# An antibody Fv against the sheet of an SRPBCC domain

The surface this antibody covers is formed almost entirely by β-strands, with aromatic and aliphatic side chains lying among charged and polar ones. It belongs to an SRPBCC domain-containing protein from Actinomycetes. Every structure and every change in binding described here comes from computational prediction, with no laboratory measurement.

Target: MEVAADIKGHADTVWSAIRQALGAGAVGQPVDARGLTGHVERIGASPGPNELLLSLTDPVTGFLGFFAHDKSDGSTMASIQGWLFSDDAPDYIEREQPAWQAWLEGLDTEAAHR

Starting Fv: VH: QVQLQESGAEVMKPGASVKISCKATGYKITSYRMEWMKQRPGGGLEYIGEINVKYDYIYYNEKFKGKATFTADTSSNTAYMQLSSLTSEDSAVYYCARARFSDGYWGQGTTLTVSS VL: DIELTQSPATLSVTPGDSVSLSCRASQSASFLLHWYQQKSHEPPRLLIKYTFILSSGIPSRFSGSGSGTDFTLSINSVETEDFGMYFCGQMSFLSITFGGGTKLEIK

Computed backbone of the complex, before any changes:
Amino acid sequence: MEVAADIKGHADTVWSAIRQALGAGAVGQPVDARGLTGHVERIGASPGPNELLLSLTDPVTGFLGFFAHDKSDGSTMASIQGWLFSDDAPDYIEREQPAWQAWLEGLDTEAAHR
Amino acid sequence: QVQLQESGAEVMKPGASVKISCKATGYKITSYRMEWMKQRPGGGLEYIGEINVKYDYIYYNEKFKGKATFTADTSSNTAYMQLSSLTSEDSAVYYCARARFSDGYWGQGTTLTVSS
Amino acid sequence: DIELTQSPATLSVTPGDSVSLSCRASQSASFLLHWYQQKSHEPPRLLIKYTFILSSGIPSRFSGSGSGTDFTLSINSVETEDFGMYFCGQMSFLSITFGGGTKLEIK
Repeated sequence: MEVAADIKGHADTVWSAIRQALGAGAVGQPVDARGLTGHVERIGASPGPNELLLSLTDPVTGFLGFFAHDKSDGSTMASIQGWLFSDDAPDYIEREQPAWQAWLEGLDTEAAHR
Repeated sequence: QVQLQESGAEVMKPGASVKISCKATGYKITSYRMEWMKQRPGGGLEYIGEINVKYDYIYYNEKFKGKATFTADTSSNTAYMQLSSLTSEDSAVYYCARARFSDGYWGQGTTLTVSS
Repeated sequence: DIELTQSPATLSVTPGDSVSLSCRASQSASFLLHWYQQKSHEPPRLLIKYTFILSSGIPSRFSGSGSGTDFTLSINSVETEDFGMYFCGQMSFLSITFGGGTKLEIK
């Protein structure tokens, strides 16, 4: 599964908004990502790549990666990459991929500065 | 059937430039990012970078900044990689690929020989 | 960047032997490591995805194990068509990286 969106602003700001929206601060921290339960498996540290990887346990198993990439025009391509292993992963993807797309497009980068 | 068809082998002089093509069939290049790989004789694969045509996003591995340039033509469903200022270090097989999500689609490879 | 180190560089075996190939990561790749087979003058062929999962059409004599930083490709009873190069690769970081490869050759 992959979704992506163009987002105004630099990748560092978008990445901070992603971390804040997920409550993701450190490796091992429990997370609930739109109903997916898991923990932070990997998180980029400054200076470093703007990436967050979640290990998932419920309702699907696998991994969900969040990335922010700088573009040459000063905007960001943000993406969510899913590596899902459950037998119900195809049904999850069909149902939830549009919702993840909307979630990504709806990121509030202004709230990350508050 | 997803296929990636690369352009033919090239023999070039040092200092020249070359443009390698990768024509996709069975899907639109606007639907998936495309990666480029280098494999020198004796075997290691190196990631050059990638293009996401839909979002106009290009990433170059630091080693290849200034060496490689990615473009695409959506009307011909073809991606391109240009290599500039060729040296003998650029002699390799070059692959385009759709590999990131274990997709497993690779071009047949383009052999580049740079001979002085 | 994450580095992948494969060992051994060369493995000489007789058909029917069972073998294990090692891939070690400089930092955790979780379970997001893949194995490729490459024969002369061919592109890589995906064997194992996500550490454990056989790619379509791959014989069950191939298997994968490991997690985090230590990964193993196992071939139970090597067949003559199995000789060639084997690479581990990861694609869950911003940069894609591959191991240096293991050559499986006939003794």

Numbering runs sequentially along each chain. H: and L: mark the antibody's heavy and light chains, and residues without a prefix belong to the target. Initially, the heavy chain covers E2, A4, H69 and M77, the light chain covers E41, R42, F63 and F85, and both reach W83. Each variant is built on and compared with the current lead, the best design so far, and its replacements are kept only if it takes over that role.

## The light chain at F63 and F85

The first variant carries L:F31I in CDR-L1, and its predicted affinity is higher. The phenylalanine rests against F63, whereas isoleucine reaches both F63 and F85. A compact, branched side chain appears to fit better beside these rings, and the variant becomes the current lead.

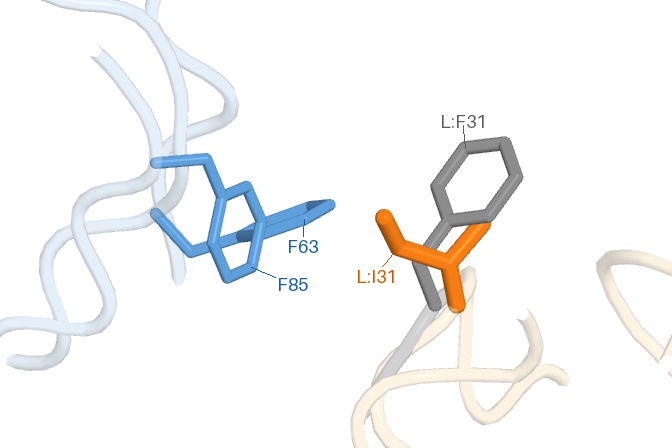
L:F31I with F63 and F85, showing the old side chain in gray, the new one in orange and target residues in blue. Throughout, dashed lines are the polar contacts of just the one model drawn; a bond that most other predictions lack is treated as absent in the text.

## The heavy chain along the first strand

Combining H:R33Y, H:Y55F and H:D56Q gives a much lower predicted affinity. In the current lead, H:R33 of CDR-H1 forms a salt bridge with E2 and a hydrogen bond with S79. In CDR-H2, H:Y55 hydrogen-bonds to the A4 backbone, while H:D56 only grazes K71. The variant gives up both the arginine's charge and the hydroxyl at H:55, and cannot be placed reliably on the target.

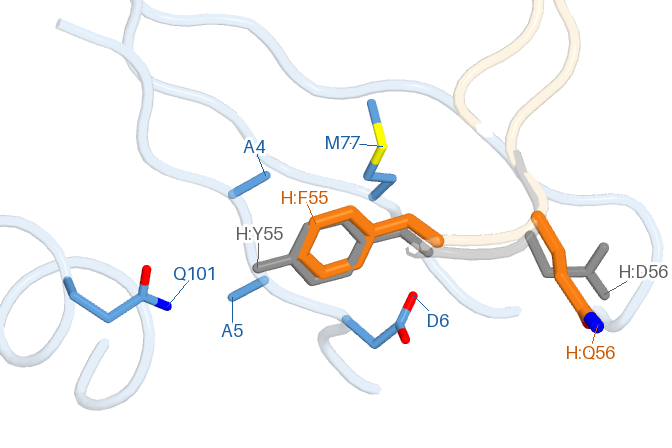
H:Y55F and H:D56Q near A4, A5, D6 and M77.

With H:R33G, H:N52Y and H:Y55H, predicted affinity again falls sharply. Glycine offers E2 no partner, and the other replacements alter side chains lying against M77. No dependable complex emerges, so their separate effects are unknown.

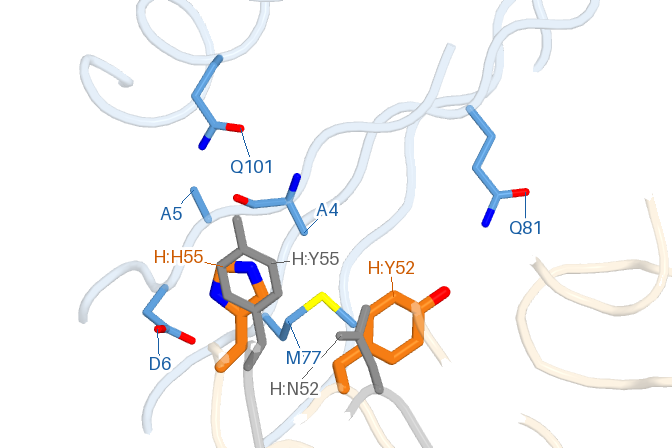
H:Y55H and H:N52Y near A4, D6 and M77.

Pairing H:Y55F with L:F93P also lowers predicted affinity greatly. Phenylalanine at H:55 still touches A4 but loses the tyrosine's hydrogen bonds and its contact with A5 and M77. In CDR-L3, position 93 moves from R42 to lie against E51, G65, F67 and W83, while L:S92 loses its backbone bond to R42. Either the lost polar contacts or the rearranged loop could be responsible.

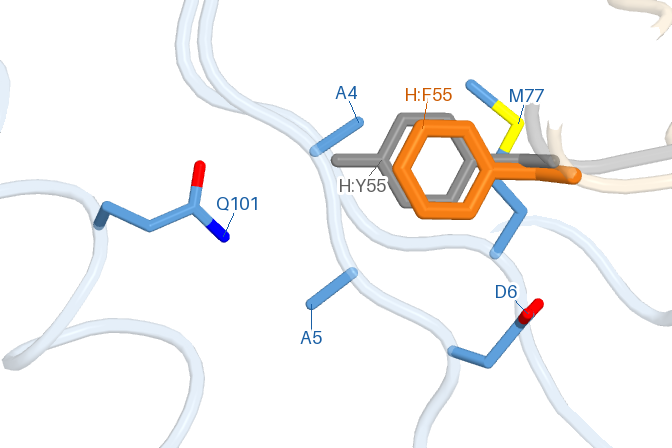
H:Y55F beside A4, A5, D6 and M77.

Predicted affinity rises with H:N52Y and H:F101L together, and this variant becomes the current lead. Tyrosine keeps the asparagine's contact with M77, plausibly giving the methionine a broader nonpolar surface. In CDR-H3, leucine stays against Q81 and W83 but gives up the phenylalanine's contact with E2. Neither replacement can be credited separately.

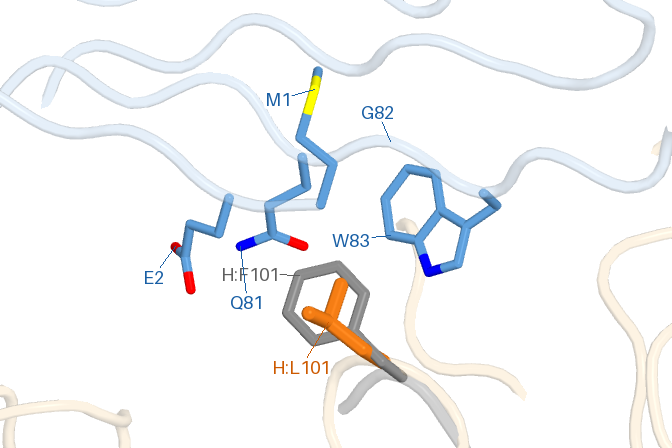
H:F101L among M1, E2, Q81, G82 and W83.

## E2 and the light-chain loops

The variant with H:R33Y, L:L32R and L:Y50S has a far lower predicted affinity. It removes the salt bridge, puts a charge where leucine meets L53, F63 and W83, and takes away the CDR-L2 ring that covers W83 and F85. Its binding position is uncertain, consistent with disruption on both chains.

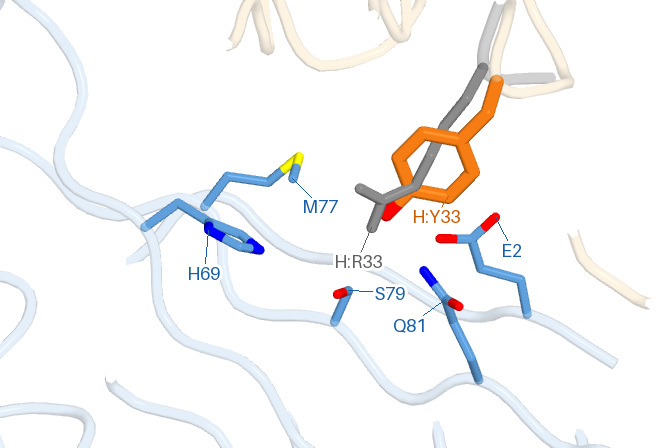
H:R33Y near E2, H69, M77 and S79, with the variant overlaid on the current lead's pose.

A large drop in predicted affinity also follows H:R33E, L:S30G and L:S92Y. Glutamate would face the like charge of E2, glycine cannot supply the serine's side-chain bond to E41, and tyrosine adds bulk where L:S92 bonds to R42. These are only possible causes, since the complex is not modelled with confidence.

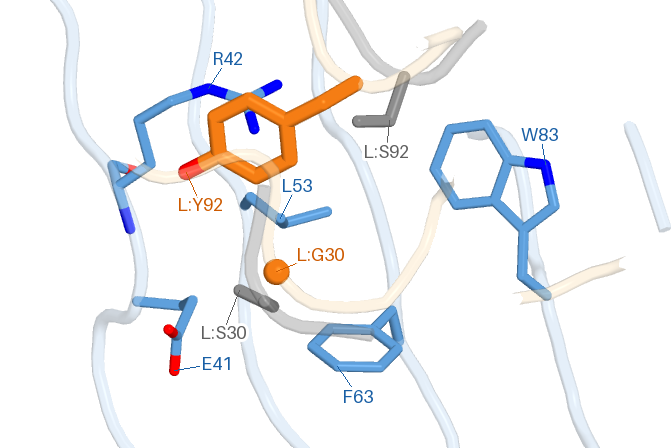
L:S92Y and L:S30G near E41, R42, F63 and W83, with the variant overlaid on the current lead's pose.

For H:R33F with L:S30D, predicted affinity is much lower. Phenylalanine lies against E2, H69 and M77 but cannot reproduce the arginine's salt bridge or its bond to S79. Aspartate, meanwhile, exchanges a hydrogen bond with E41 for a close approach of two negative charges. Both acidic target residues seem poorly served.

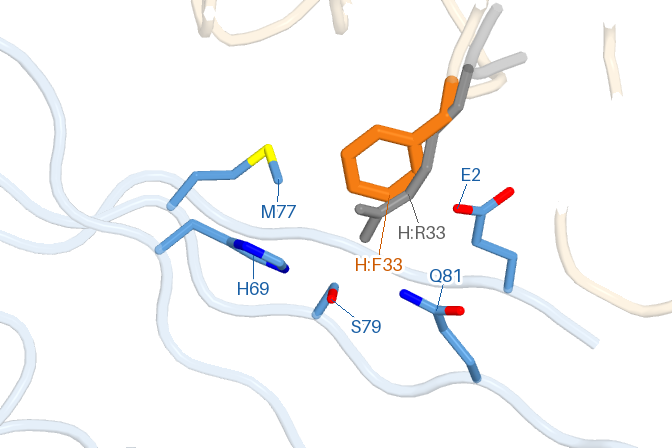
H:R33F among E2, H69, M77 and S79.

Together, H:R33K, H:Y52W and L:L94V reduce predicted affinity steeply. Lysine keeps the positive charge yet scarcely reaches E2. Tryptophan spreads from M77 onto E2, A4 and S79, possibly intruding on the arginine's former space, and valine meets P49, which leucine only brushes. The Fv shifts, and L:I31 loses F85.

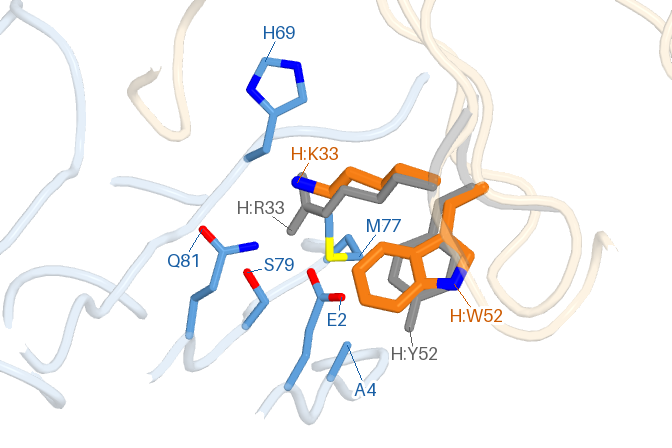
H:Y52W and H:R33K near E2, A4, M77 and S79.

Predicted affinity is also far lower with H:R100Q and L:F93I. Position H:100 has only marginal contact with Q81 before and after. Isoleucine at L:93 touches F67 in place of R42, and CDR-L1 loses contacts with F63 and F85. The visible changes lie mainly in the light chain, although the lost arginine charge may also matter.

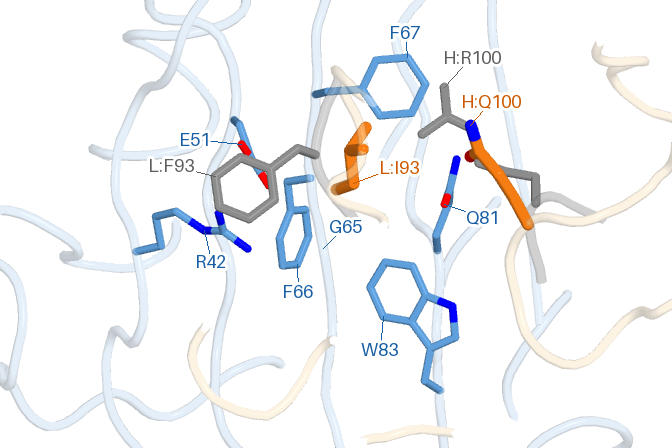
L:F93I and H:R100Q near R42, F67, Q81 and W83.

The combination of H:R33Y, L:S28Q and L:M91A has a lower predicted affinity. Tyrosine touches E2 and M77 without the arginine's polar bonds, and H:L101 loses Q81 and W83. The new glutamine gains only a glancing contact with R42, and alanine, like methionine, hardly engages W83. The cost probably lies with the lost heavy-chain contacts.

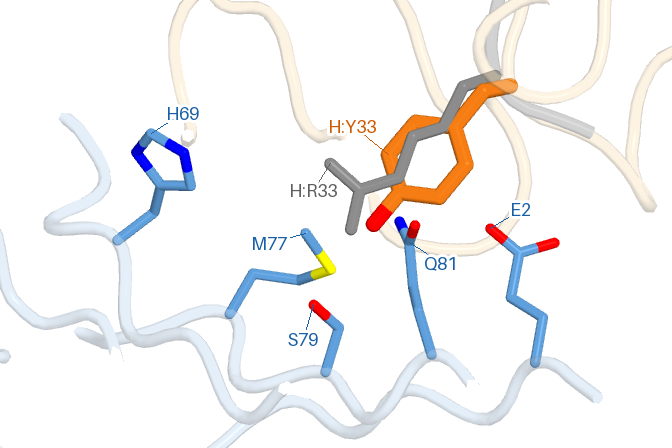
H:R33Y beside E2, H69, M77 and S79.

## CDR-H2 and the surroundings of W83

Introducing H:Y55H, H:Y57F and L:M91P yields a higher predicted affinity and a new current lead. Histidine trades the tyrosine's bond to the A4 backbone for one to D6, while staying against A4 and M77 and keeping the backbone bond to K71. Phenylalanine covers H69 and M77 without the former hydrogen bond to H69, and proline makes fuller contact with W83 than methionine does.

Elsewhere, H:R100 gains hydrogen bonds to Q81 and, through the backbone, W83, while the bonds from H:R33 to S79 and from L:S30 to E41 disappear. The gain belongs to the whole set. H:Y55H also occurs in the much poorer variant containing H:R33G, a reminder that a replacement must be judged with its companions.

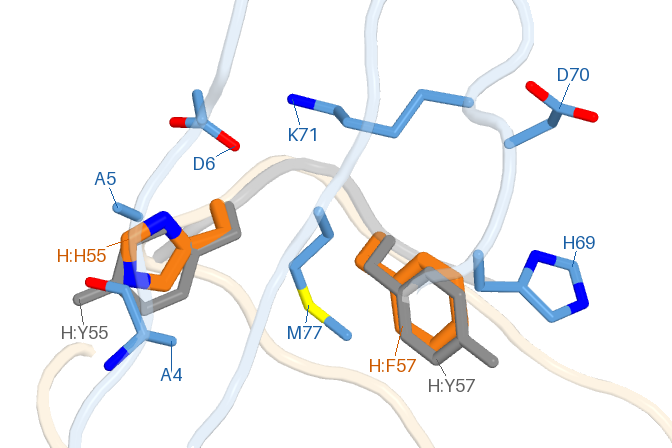
H:Y55H and H:Y57F near A4, D6, H69, K71 and M77.

On its own, L:L32M lowers predicted affinity. Methionine keeps the leucine's contacts with F63 and W83 and adds L53, but L:P91 loses W83 and L:F93 loses L53. The longer, more flexible side chain seems to gain its contact at its neighbours' expense.

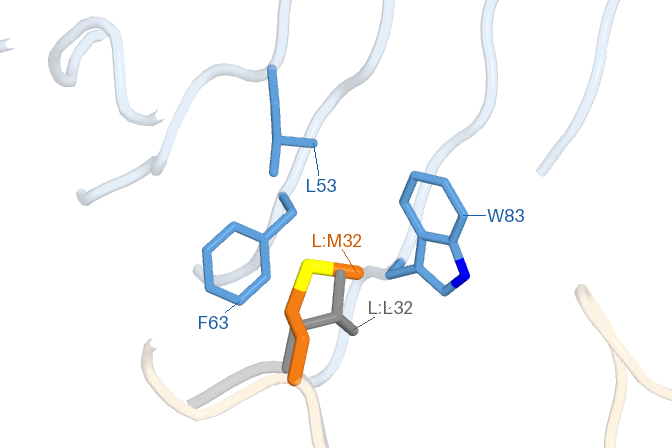
L:L32M among L53, F63 and W83.

With H:F57R, L:P91L and L:L94I, predicted affinity is much lower. Arginine retains H69 and M77 and adds a hydrogen bond to H69, but brings its charge beside K71. Leucine at L:91 makes no lasting target contact, and position L:94 moves from F67 toward N50, E51 and H69. H:R100 also loses its bonds to Q81 and W83, suggesting that new peripheral contacts do not compensate for a disturbed centre.

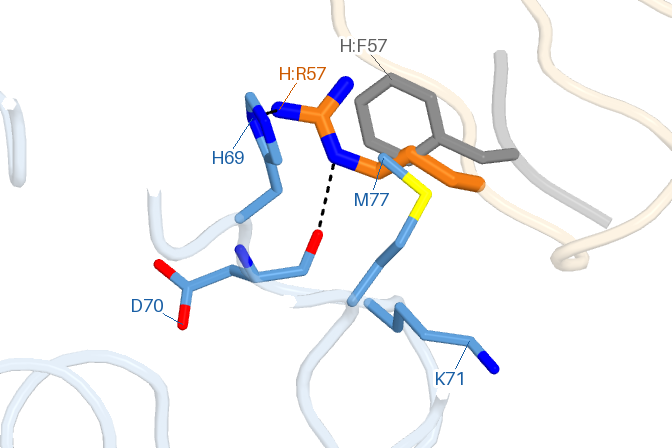
H:F57R near H69, D70, K71 and M77.

The single replacement H:R100P gives a lower predicted affinity. Proline lacks both the arginine's polar side chain and a backbone NH, and the bonds to Q81 and W83 vanish. Adjacent H:L101 loses E2, Q81 and W83 too, so the constrained backbone probably reshapes CDR-H3.

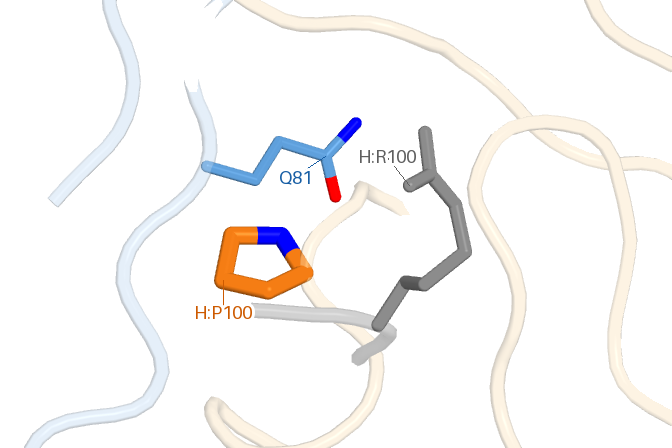
H:R100P near Q81.

Predicted affinity also declines with L:L32V. Valine loses the leucine's contact with W83 and only skims F63. Although L:S30 regains its bond to E41, both L:P91 and the backbone bond of H:R100 lose hold of W83. Taken with the methionine variant, this suggests that leucine has the length and shape the site suits.

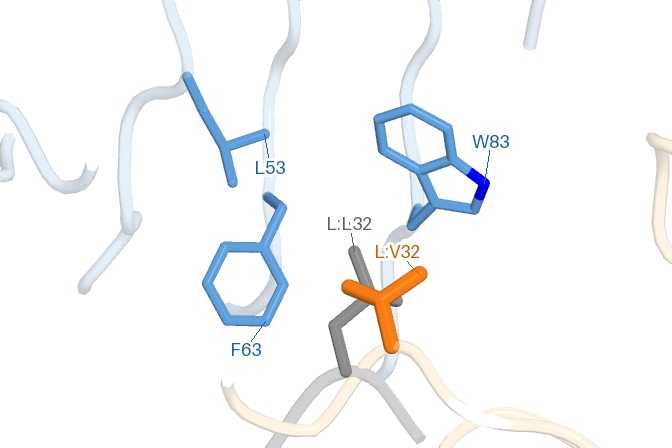
L:L32V beside L53, F63 and W83.

## The assembled interface

The best design overall carries H:N52Y, H:Y55H, H:Y57F, H:F101L, L:F31I and L:M91P. Its predicted affinity is far higher than that of the starting Fv, and its interface is modelled with confidence.

Final Fv: VH: QVQLQESGAEVMKPGASVKISCKATGYKITSYRMEWMKQRPGGGLEYIGEIYVKHDFIYYNEKFKGKATFTADTSSNTAYMQLSSLTSEDSAVYYCARARLSDGYWGQGTTLTVSS VL: DIELTQSPATLSVTPGDSVSLSCRASQSASILLHWYQQKSHEPPRLLIKYTFILSSGIPSRFSGSGSGTDFTLSINSVETEDFGMYFCGQPSFLSITFGGGTKLEIK

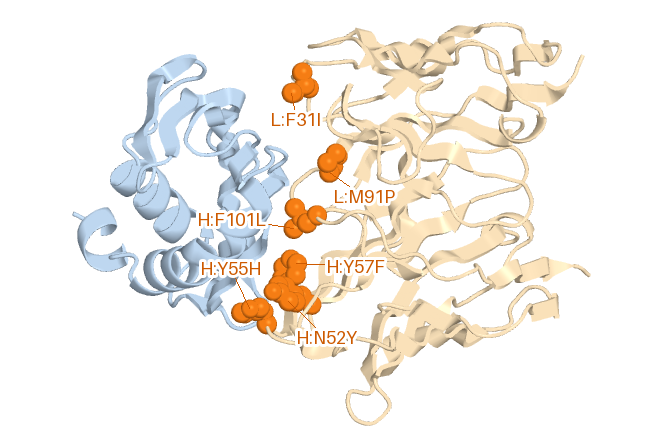
The final complex, with the target in pale blue, the binder in pale orange and side chains that differ from the start as orange spheres.

The predictions favor close nonpolar packing around F63, W83 and F85, with isoleucine at L:31 and leucine at L:32, each supported by single replacements. L:Y50, L:I53, L:P91 and H:L101 complete this cover, while L:F93, now away from R42, lies across L53, G65, F67 and W83. Evidence for these positions is less direct.

On the heavy-chain side, the favored arrangement has aromatic rings at H:52 and H:57 against M77, histidine at H:55 bonding to D6, and arginines at H:33 and H:100 facing E2 and Q81. Every variant lacking H:R33 has lower predicted affinity, although each also carries other replacements.

The predictions argue against proline at H:100 and methionine or valine at L:32, and, less directly, against acidic side chains facing E2 or E41. Above all, they disfavor gaining a local contact while loosening the neighbouring contacts around W83.